# Residue replacements in a minibinder for a DUF4440 protein

The target is a DUF4440 domain-containing protein from Bacteroidota.

Target sequence: MKKLLIALLLILTTSFAQNEASSQELELESLNAYLLTEYALNKNTKPLNDIATEDFVLINAPGMLENKKQAIDGVVNLDISDVTITVDKVITTEHIGIVIGVLDMKGTIMKRPVPGKIRFSSTFIKVDGKWRLKARTMTPMRMN

Starting binder sequence: GIPEIKATIAEAQEEYADSGRQVEENKNSPDEDLKTAYRFQHPWSALYIFHYKDKLAEAERRAA

Predicted starting complex, target first:
Amino acid sequence: MKKLLIALLLILTTSFAQNEASSQELELESLNAYLLTEYALNKNTKPLNDIATEDFVLINAPGMLENKKQAIDGVVNLDISDVTITVDKVITTEHIGIVIGVLDMKGTIMKRPVPGKIRFSSTFIKVDGKWRLKARTMTPMRMN
Amino acid sequence: GIPEIKATIAEAQEEYADSGRQVEENKNSPDEDLKTAYRFQHPWSALYIFHYKDKLAEAERRAA
């Protein structure tokens, strides 16, 4: 009787923890896609402005370090007609979420065709129960 | 083709040189949008030079 109750409690707590981790991963994937797609496809910087922390930093494809204002202002350089996001990995803790994947855009950056796919890493922190974008790195992928 | 890739490299090299000069010439300008545009153009032009040089090398290997 007692051993069966202990086993049932372990099964329930394990299932609950796994559901919560899976739910956080889906939330982070959706939030990351929303931020990238609105910015690139619709030139809408409001999600980035609302969700990024005030000390947000971006390392862009050429390797420039951008603050929040610079990242928002950079939208004027894009003319994107299609966005495809492939998520390769989501790493979550209670308070830190990292989304890693590939950004494939069709269109232009600085009036030239997008120069290939970009490997991204988006780091989120949980502040007052809400995920906020803290940092992002964009790494150009070689054609191979 | 190869001629078009070479022309694109030359254009990107011109943009790189010009934007480098413009960053310096405009460093004290009150026009923040203009300063920002050249500061972004310069390193982006460098990225595009590398990108198209890679494309050229691949195209030349295929033609060899």
């Amino acid at each position: 009787m007692k051993k069966l109750l202990i086993a049932l409690l372990l099964i329930l707590t394990t299932s609950f923890a796994q559901n919560e981790a899976s739910s956080q991963e889906l939330e982070l994937e959706s939030l990351n896609a929303y931020l990238l797609t609105e910015y690139a496809l619709n030139k809408n910087t409001k999600p980035l402005n609302d969700i990024a922390t005030e000390d947000f930093v971006l390392i862009n494809a050429p390797g420039m370090l951008e603050n929040k204002k610079q990242a928002i202002d950079g939208v004027v350089n894009l003319d994107i007609s299609d966005v495809t996001i492939t998520v390769d990995k989501v790493i979550t803790t209670e308070h830190i979420g990292i989304v890693i994947g590939v950004l494939d855009m069709k269109g232009t950056i600085m009036k030239r065709p997008v120069p290939g796919k970009i490997r991204f890493s988006s780091t989120f922190i949980k502040v007052d129960g809400k995920w906020r974008l803290k940092a992002r790195t964009m790494t150009p992928m070689r054609m191979n | 083709g190869i001629p078009e890739i070479k022309a694109t490299i030359a254009e990107a090299q011109e943009e790189y040189a010009d934007s480098g000069r413009q960053v310096e010439e405009n460093k004290n300008s009150p026009d923040e949008d203009l300063k920002t545009a050249y500061r972004f153009q310069h390193p982006w032009s460098a990225l595009y030079i590398f990108h198209y040089k890679d494309k050229l090398a691949e195209a030349e290997r295929r033609a060899a």

Binding has not been measured; all structures and outcomes here are computed predictions.

## 1. Ala37Lys

Ala37Lys leaves the binder's predicted hold on the target about as it was. Ala37, in binder helix 2, only grazes target Met110, and lysine finds no lasting partner, so little appears to be lost or gained. The starting design remains the parent, the best design so far, from which each mutant is made and against which it is judged.

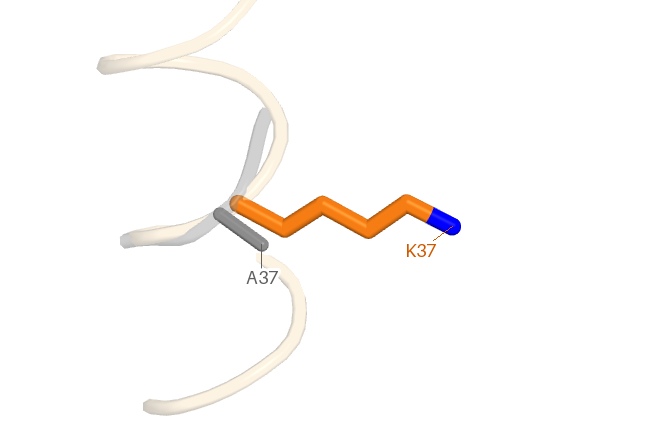
Ala37Lys, with the old side chain gray and the new one orange; target residues, otherwise blue, are too distant to be drawn. Throughout, dashed lines are the polar contacts of just the one model drawn; the discussion ignores those that don't recur across predictions.

## 2. Pro43Tyr

For predicted binding, Pro43Tyr is highly beneficial. Proline at this helix 2 position touches only target Met64, whereas tyrosine lies across Pro62, Gly63 and Met64, a stretch that plausibly suits a broad ring. Elsewhere, binder Thr36 gains a hydrogen bond to target Gln70, and binder Asp33 forms a salt bridge with target Lys69 while approaching the like-charged Asp73. This mutant becomes the parent.

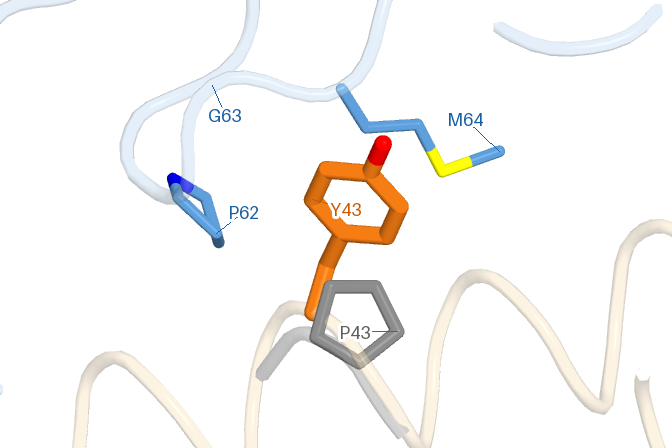
Pro43Tyr beside target Pro62, Gly63 and Met64.

## 3. Glu11Ile

Swap in Glu11Ile and the design ends up a much weaker binder in the prediction. Glu11, in helix 1, forms a salt bridge with target Arg112. Isoleucine has no charge to offer, which may explain why the mutant cannot be placed reliably on the target.

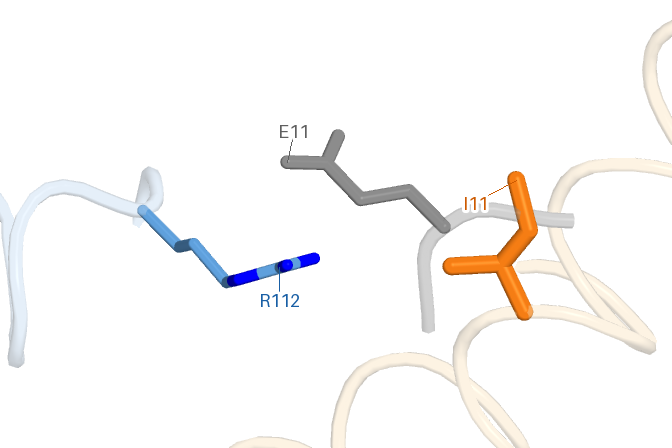
Glu11Ile beside target Arg112.

## 4. Leu47Ala

The modeled complex suggests that Leu47Ala loosens binding. Leucine reaches from helix 2 to target Ala61, Pro62 and Pro140, while alanine retains only Pro62. A methyl group may be too small to cover this nonpolar patch.

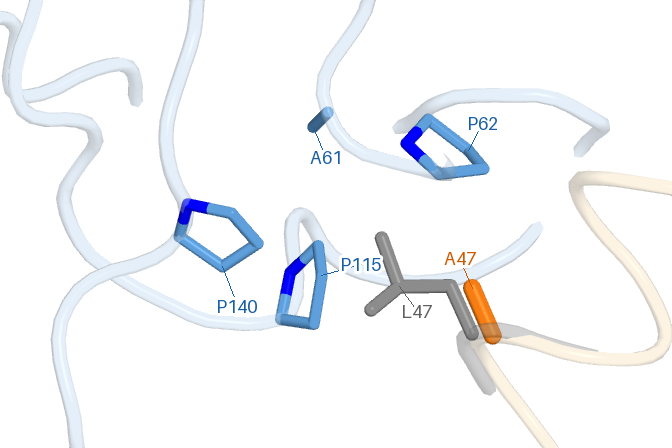
Leu47Ala among target Ala61, Pro62, Pro115 and Pro140.

## 5. Arg39Val

The Arg39Val replacement seems to hurt predicted binding badly. Arg39, in helix 2, rests against target Met64; with valine, no convincing complex emerges. Arginine has a long hydrocarbon stem, and a short, β-branched residue may lack its reach or suit the helix less well.

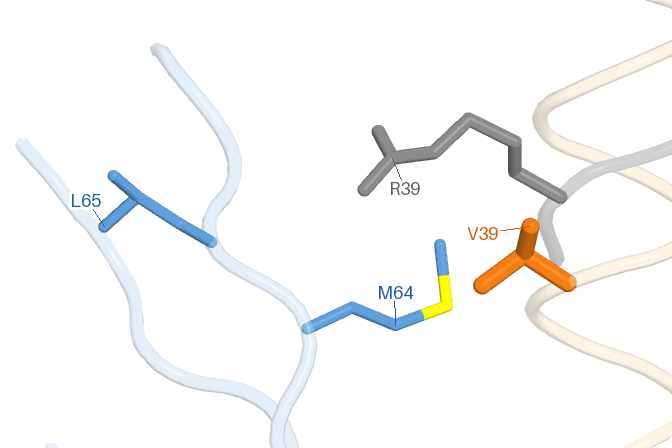
Arg39Val near target Met64 and Leu65.

## 6. Tyr43Asp

Introduce Tyr43Asp and the result is a steep decline in predicted binding. The ring that covers target Pro62, Gly63 and Met64 is gone, and the binder's placement becomes uncertain. A small, strongly hydrated carboxylate is probably a poor match for this uncharged surface.

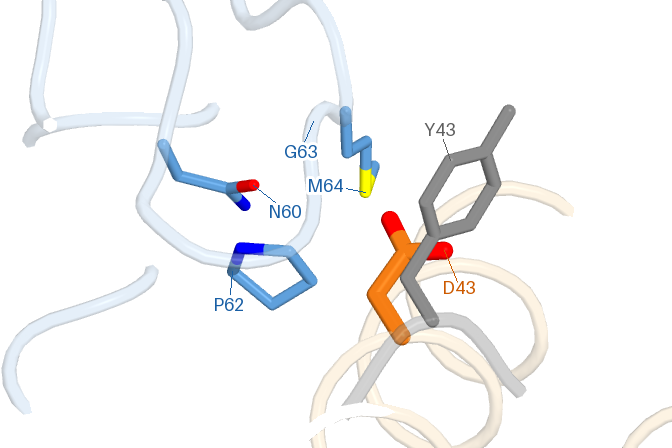
Tyr43Asp, superimposed on the parent's pose, with target Asn60, Pro62, Gly63 and Met64.

## 7. Ala12Val and Arg39Met

Together, Ala12Val and Arg39Met leave the predicted hold on the target tighter. In helix 1, valine presses against target Arg112, which alanine only brushes. Methionine keeps the contact with target Met64, offering a long side chain without arginine's charge, while binder Trp44 loses contact with target Pro115. Either replacement, or both, could supply the gain. Both join Tyr43 in the new parent.

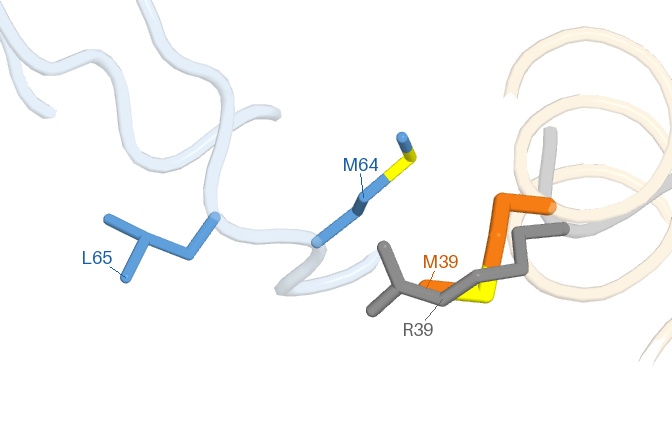
Arg39Met near target Met64 and Leu65.

## 8. Met39Leu and Tyr43Asp

For predicted binding, Met39Leu combined with Tyr43Asp is detrimental. Leucine still meets target Met64, but aspartate keeps only Pro62 of the target stretch that tyrosine covers. Mutant 6 makes aspartate the likelier cause, although the decline is milder here and leucine's own effect is unknown.

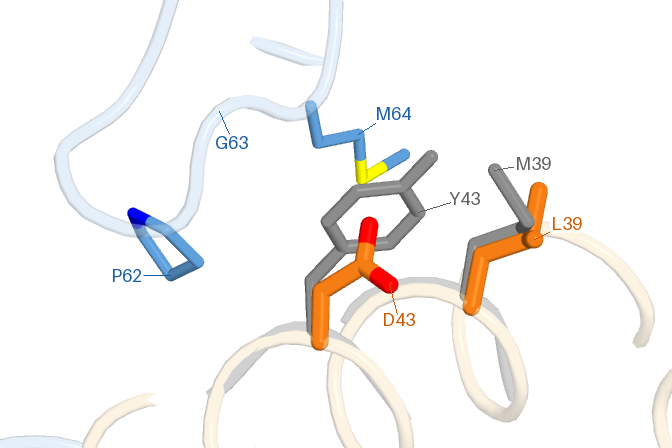
Met39Leu and Tyr43Asp beside target Pro62, Gly63 and Met64.

## 9. Tyr43Leu

Swap in Tyr43Leu and the design is expected to bind more weakly. Leucine touches target Pro62 and Met64 but misses Gly63. Binder Phe40 also trades target Glu66 and Gly74 for Asn77, and binder Trp44 regains target Pro115. Hydrophobicity alone appears insufficient at position 43: a flat ring may lie better over glycine, which presents only backbone.

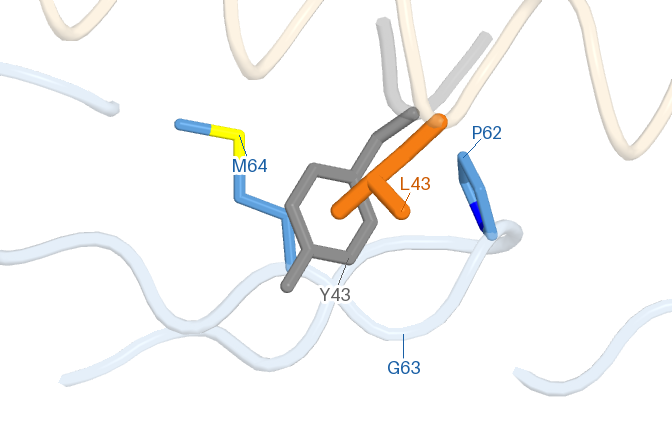
Tyr43Leu beside target Pro62, Gly63 and Met64.

## 10. Phe40Asp and Trp44Tyr

The modeled complex suggests that Phe40Asp with Trp44Tyr, both in helix 2, loosens binding. Phenylalanine lies against target Met64, Glu66 and Gly74; aspartate instead hydrogen-bonds to target Asn77 and brings its negative charge near Glu66. At position 44, the smaller ring keeps target Pro62, Ile109 and Met110 but loses Ala61. Charge repulsion and reduced packing could both contribute, despite an added contact between binder Tyr48 and target Pro113.

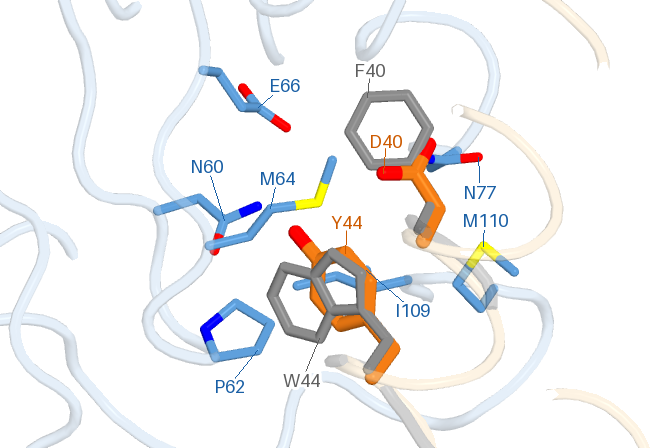
Phe40Asp and Trp44Tyr with target Pro62, Met64, Glu66, Asn77, Ile109 and Met110.

## 11. Leu47Phe and Tyr52Arg

The pairing of Leu47Phe and Tyr52Arg seems to hurt predicted binding. Phenylalanine keeps leucine's partners and adds target Pro115. Tyr52, further along helix 2, skims target Arg112 and Pro113, whereas arginine makes no persistent contact. Binder Phe40 shifts as in mutant 9, and binder Trp44 exchanges target Ala61 for Pro115. The loss cannot be assigned to either replacement alone.

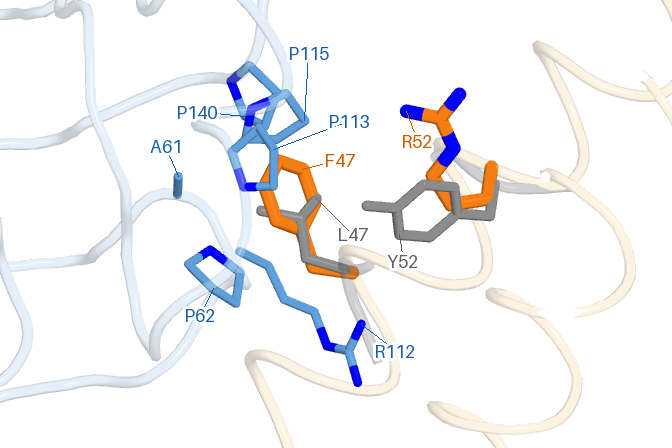
Leu47Phe and Tyr52Arg with target Ala61, Pro62, Arg112, Pro113, Pro115 and Pro140.

## 12. Leu47Gln

Introduce Leu47Gln and there is no appreciable shift in predicted binding. Like alanine in mutant 4, glutamine keeps target Pro62 and loses Ala61 and Pro140, so those contacts alone cannot explain alanine's penalty. Glutamine's greater bulk may compensate, as may new packing between binder Tyr48 and target Pro113. The parent keeps Leu47.

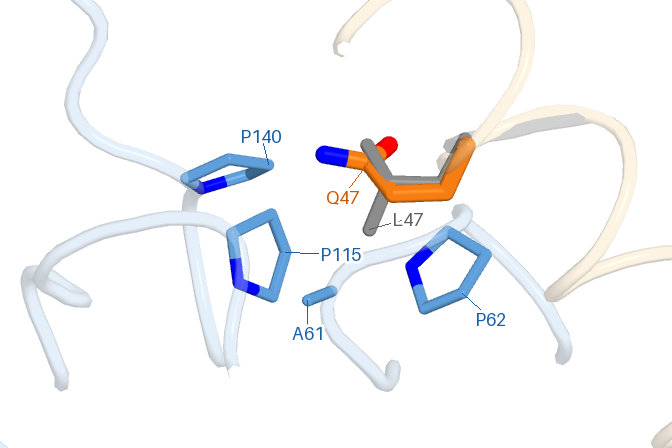
Leu47Gln among target Ala61, Pro62, Pro115 and Pro140.

## 13. Gln41Glu and Tyr52Trp

Gln41Glu with Tyr52Trp leaves the predicted hold far looser. In the parent, Gln41 of helix 2 leans on target Met110, and Tyr52 lightly touches target Arg112 and Pro113. The mutant has no dependable bound arrangement. A charge beside methionine or a bulkier ring could each be responsible.

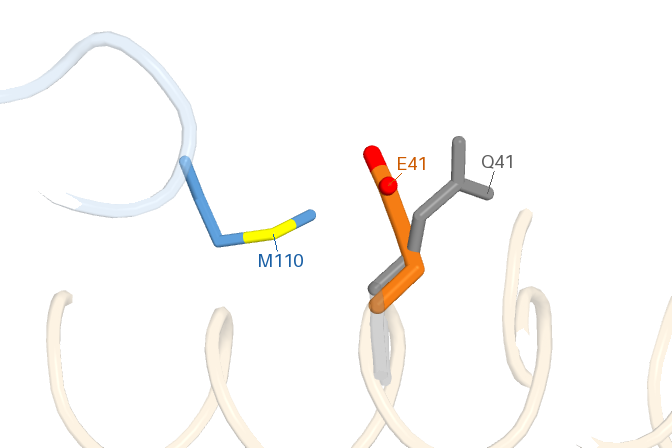
Gln41Glu, superimposed on the parent's pose, beside target Met110.

## 14. Tyr48Met

For predicted binding, Tyr48Met is severely detrimental. Tyr48, in helix 2, hydrogen-bonds to the target backbone at Ile109, Arg112 and Pro113. Methionine preserves the packing against target Arg112 and Pro115 but makes none of these bonds, and binder Phe40 and Trp44 shift as in mutant 11. The tyrosine hydroxyl, positioned by a rigid ring, probably anchors this target loop.

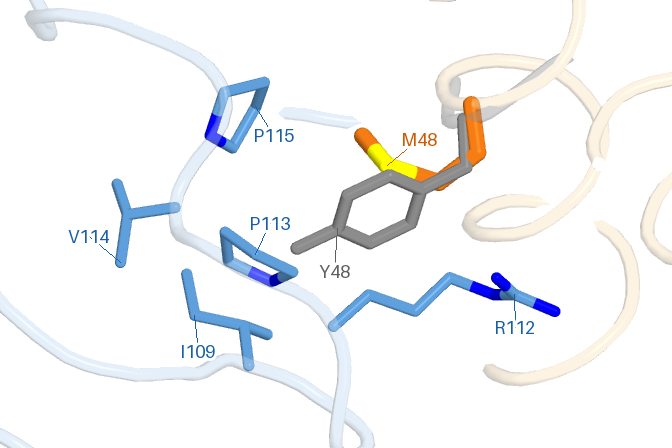
Tyr48Met with target Ile109, Arg112, Pro113, Val114 and Pro115.

## 15. Tyr43Arg and Leu47Phe

Swap in Tyr43Arg and Leu47Phe and the design ends up, by prediction, a far weaker binder. Arginine hydrogen-bonds to the backbone of target Pro62 and touches Met64, but lacks tyrosine's packing over Pro62 and Gly63. Phenylalanine again adds target Pro115, while binder Phe40 loses target Gly74. The added contacts apparently fail to offset the losses, though the two replacements' effects cannot be separated.

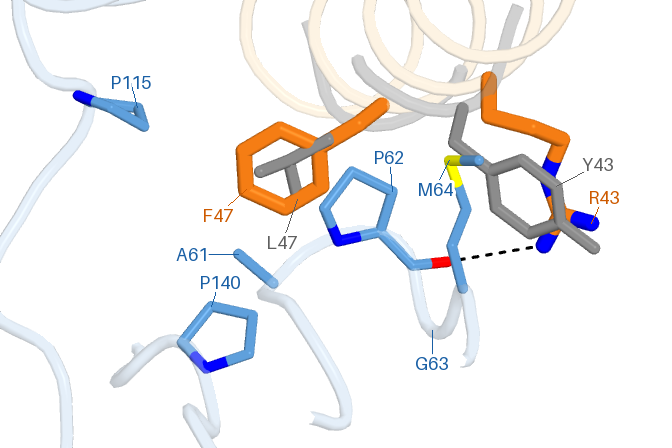
Tyr43Arg and Leu47Phe with target Ala61 through Met64, Pro115 and Pro140.

## 16. Glu15Tyr and Trp44Tyr

Modeling suggests that Glu15Tyr with Trp44Tyr greatly loosens binding. The pair removes a salt bridge from helix 1 to target Arg112 and shrinks the ring that meets target Ala61, Pro62, Ile109 and Met110. No well-defined complex results. Mutant 10 also contains Trp44Tyr, but neither mutant isolates it.

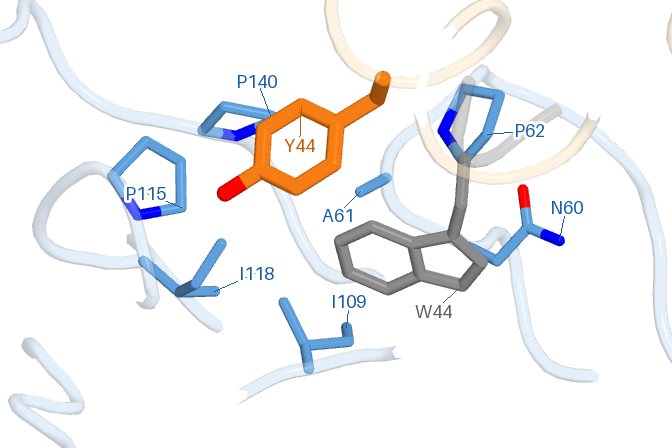
Trp44Tyr among target Ala61, Pro62, Ile109, Pro115, Ile118 and Pro140.

## 17. Tyr52Gln

The Tyr52Gln replacement seems to hurt predicted binding greatly. Glutamine gives up tyrosine's glancing contact with target Arg112 and Pro113, and binder Phe40 and Trp44 shift as in mutant 11. So faint a direct contact does not explain so large a loss; tyrosine may act indirectly, perhaps by steadying its neighbors.

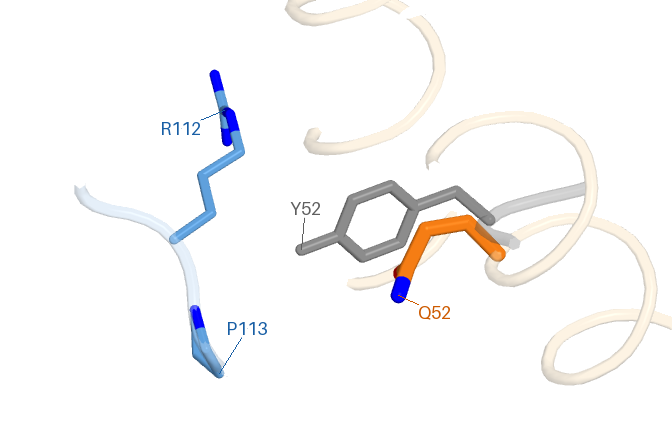
Tyr52Gln near target Arg112 and Pro113.

## 18. Tyr52Lys

Introduce Tyr52Lys and predicted binding declines sharply. Where tyrosine skims target Arg112 and Pro113, lysine leaves the binder without a trustworthy placement. Repulsion from Arg112 is conceivable, but neutral glutamine is also very costly, making loss of tyrosine the simpler inference.

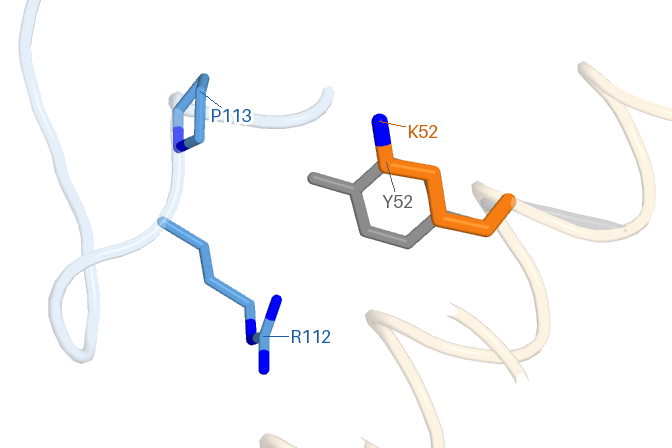
Tyr52Lys, superimposed on the parent's pose, near target Arg112 and Pro113.

## 19. Met39Arg and Tyr43Leu

Met39Arg with Tyr43Leu leaves the predicted hold looser. Arginine maintains the contact with target Met64, while leucine again misses target Gly63, and binder Phe40 and Trp44 shift as in mutant 9. Tyr43Leu alone gives a similar decline, so this mutant says little about methionine versus arginine.

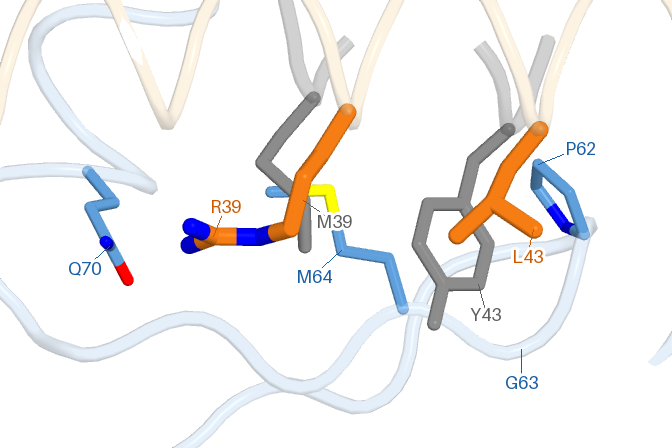
Met39Arg and Tyr43Leu with target Pro62, Gly63, Met64 and Gln70.

## What the target wants from a binder

The best design is mutant 7, which carries Ala12Val, Arg39Met and Pro43Tyr and is predicted to bind far better than the starting design, with a confidently modeled interface.

Final binder sequence: GIPEIKATIAEVQEEYADSGRQVEENKNSPDEDLKTAYMFQHYWSALYIFHYKDKLAEAERRAA

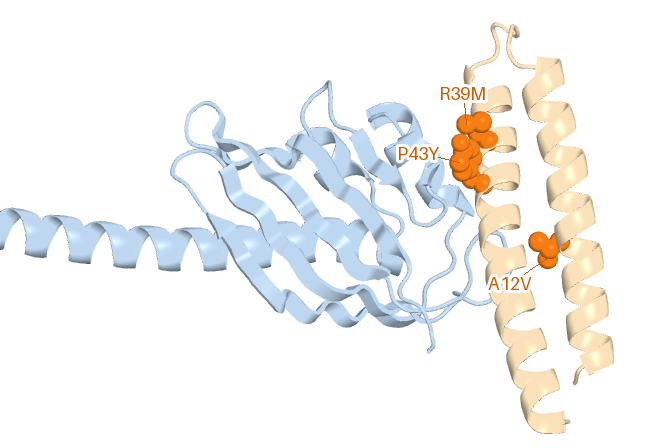
The final complex, with the target pale blue, the binder pale orange and side chains that differ from the start as orange spheres.

The predictions favor an aromatic face on binder helix 2. Tyr43 covers the target from Pro62 to Met64, and Tyr48 hydrogen-bonds to the backbone of the target loop around Arg112. Tyr52 is also favored despite its slight contact. Binder Phe40, Gln41 and Trp44 add packing and seem worth keeping, although the evidence comes only from paired replacements.

On helix 1, the favored design meets target Arg112 with acidic Glu11 and Glu15 and nonpolar Val12; of these, only Glu11 is tested alone. Binder position 39 appears to prefer a long side chain against target Met64, and position 47 accepts a medium-sized one, leucine or glutamine.

The predictions argue against aspartate or leucine at binder position 43, valine at 39, alanine at 47, and glutamine or lysine at 52. They also disfavor trading the polar interactions of Glu11 or Tyr48 for a purely nonpolar side chain.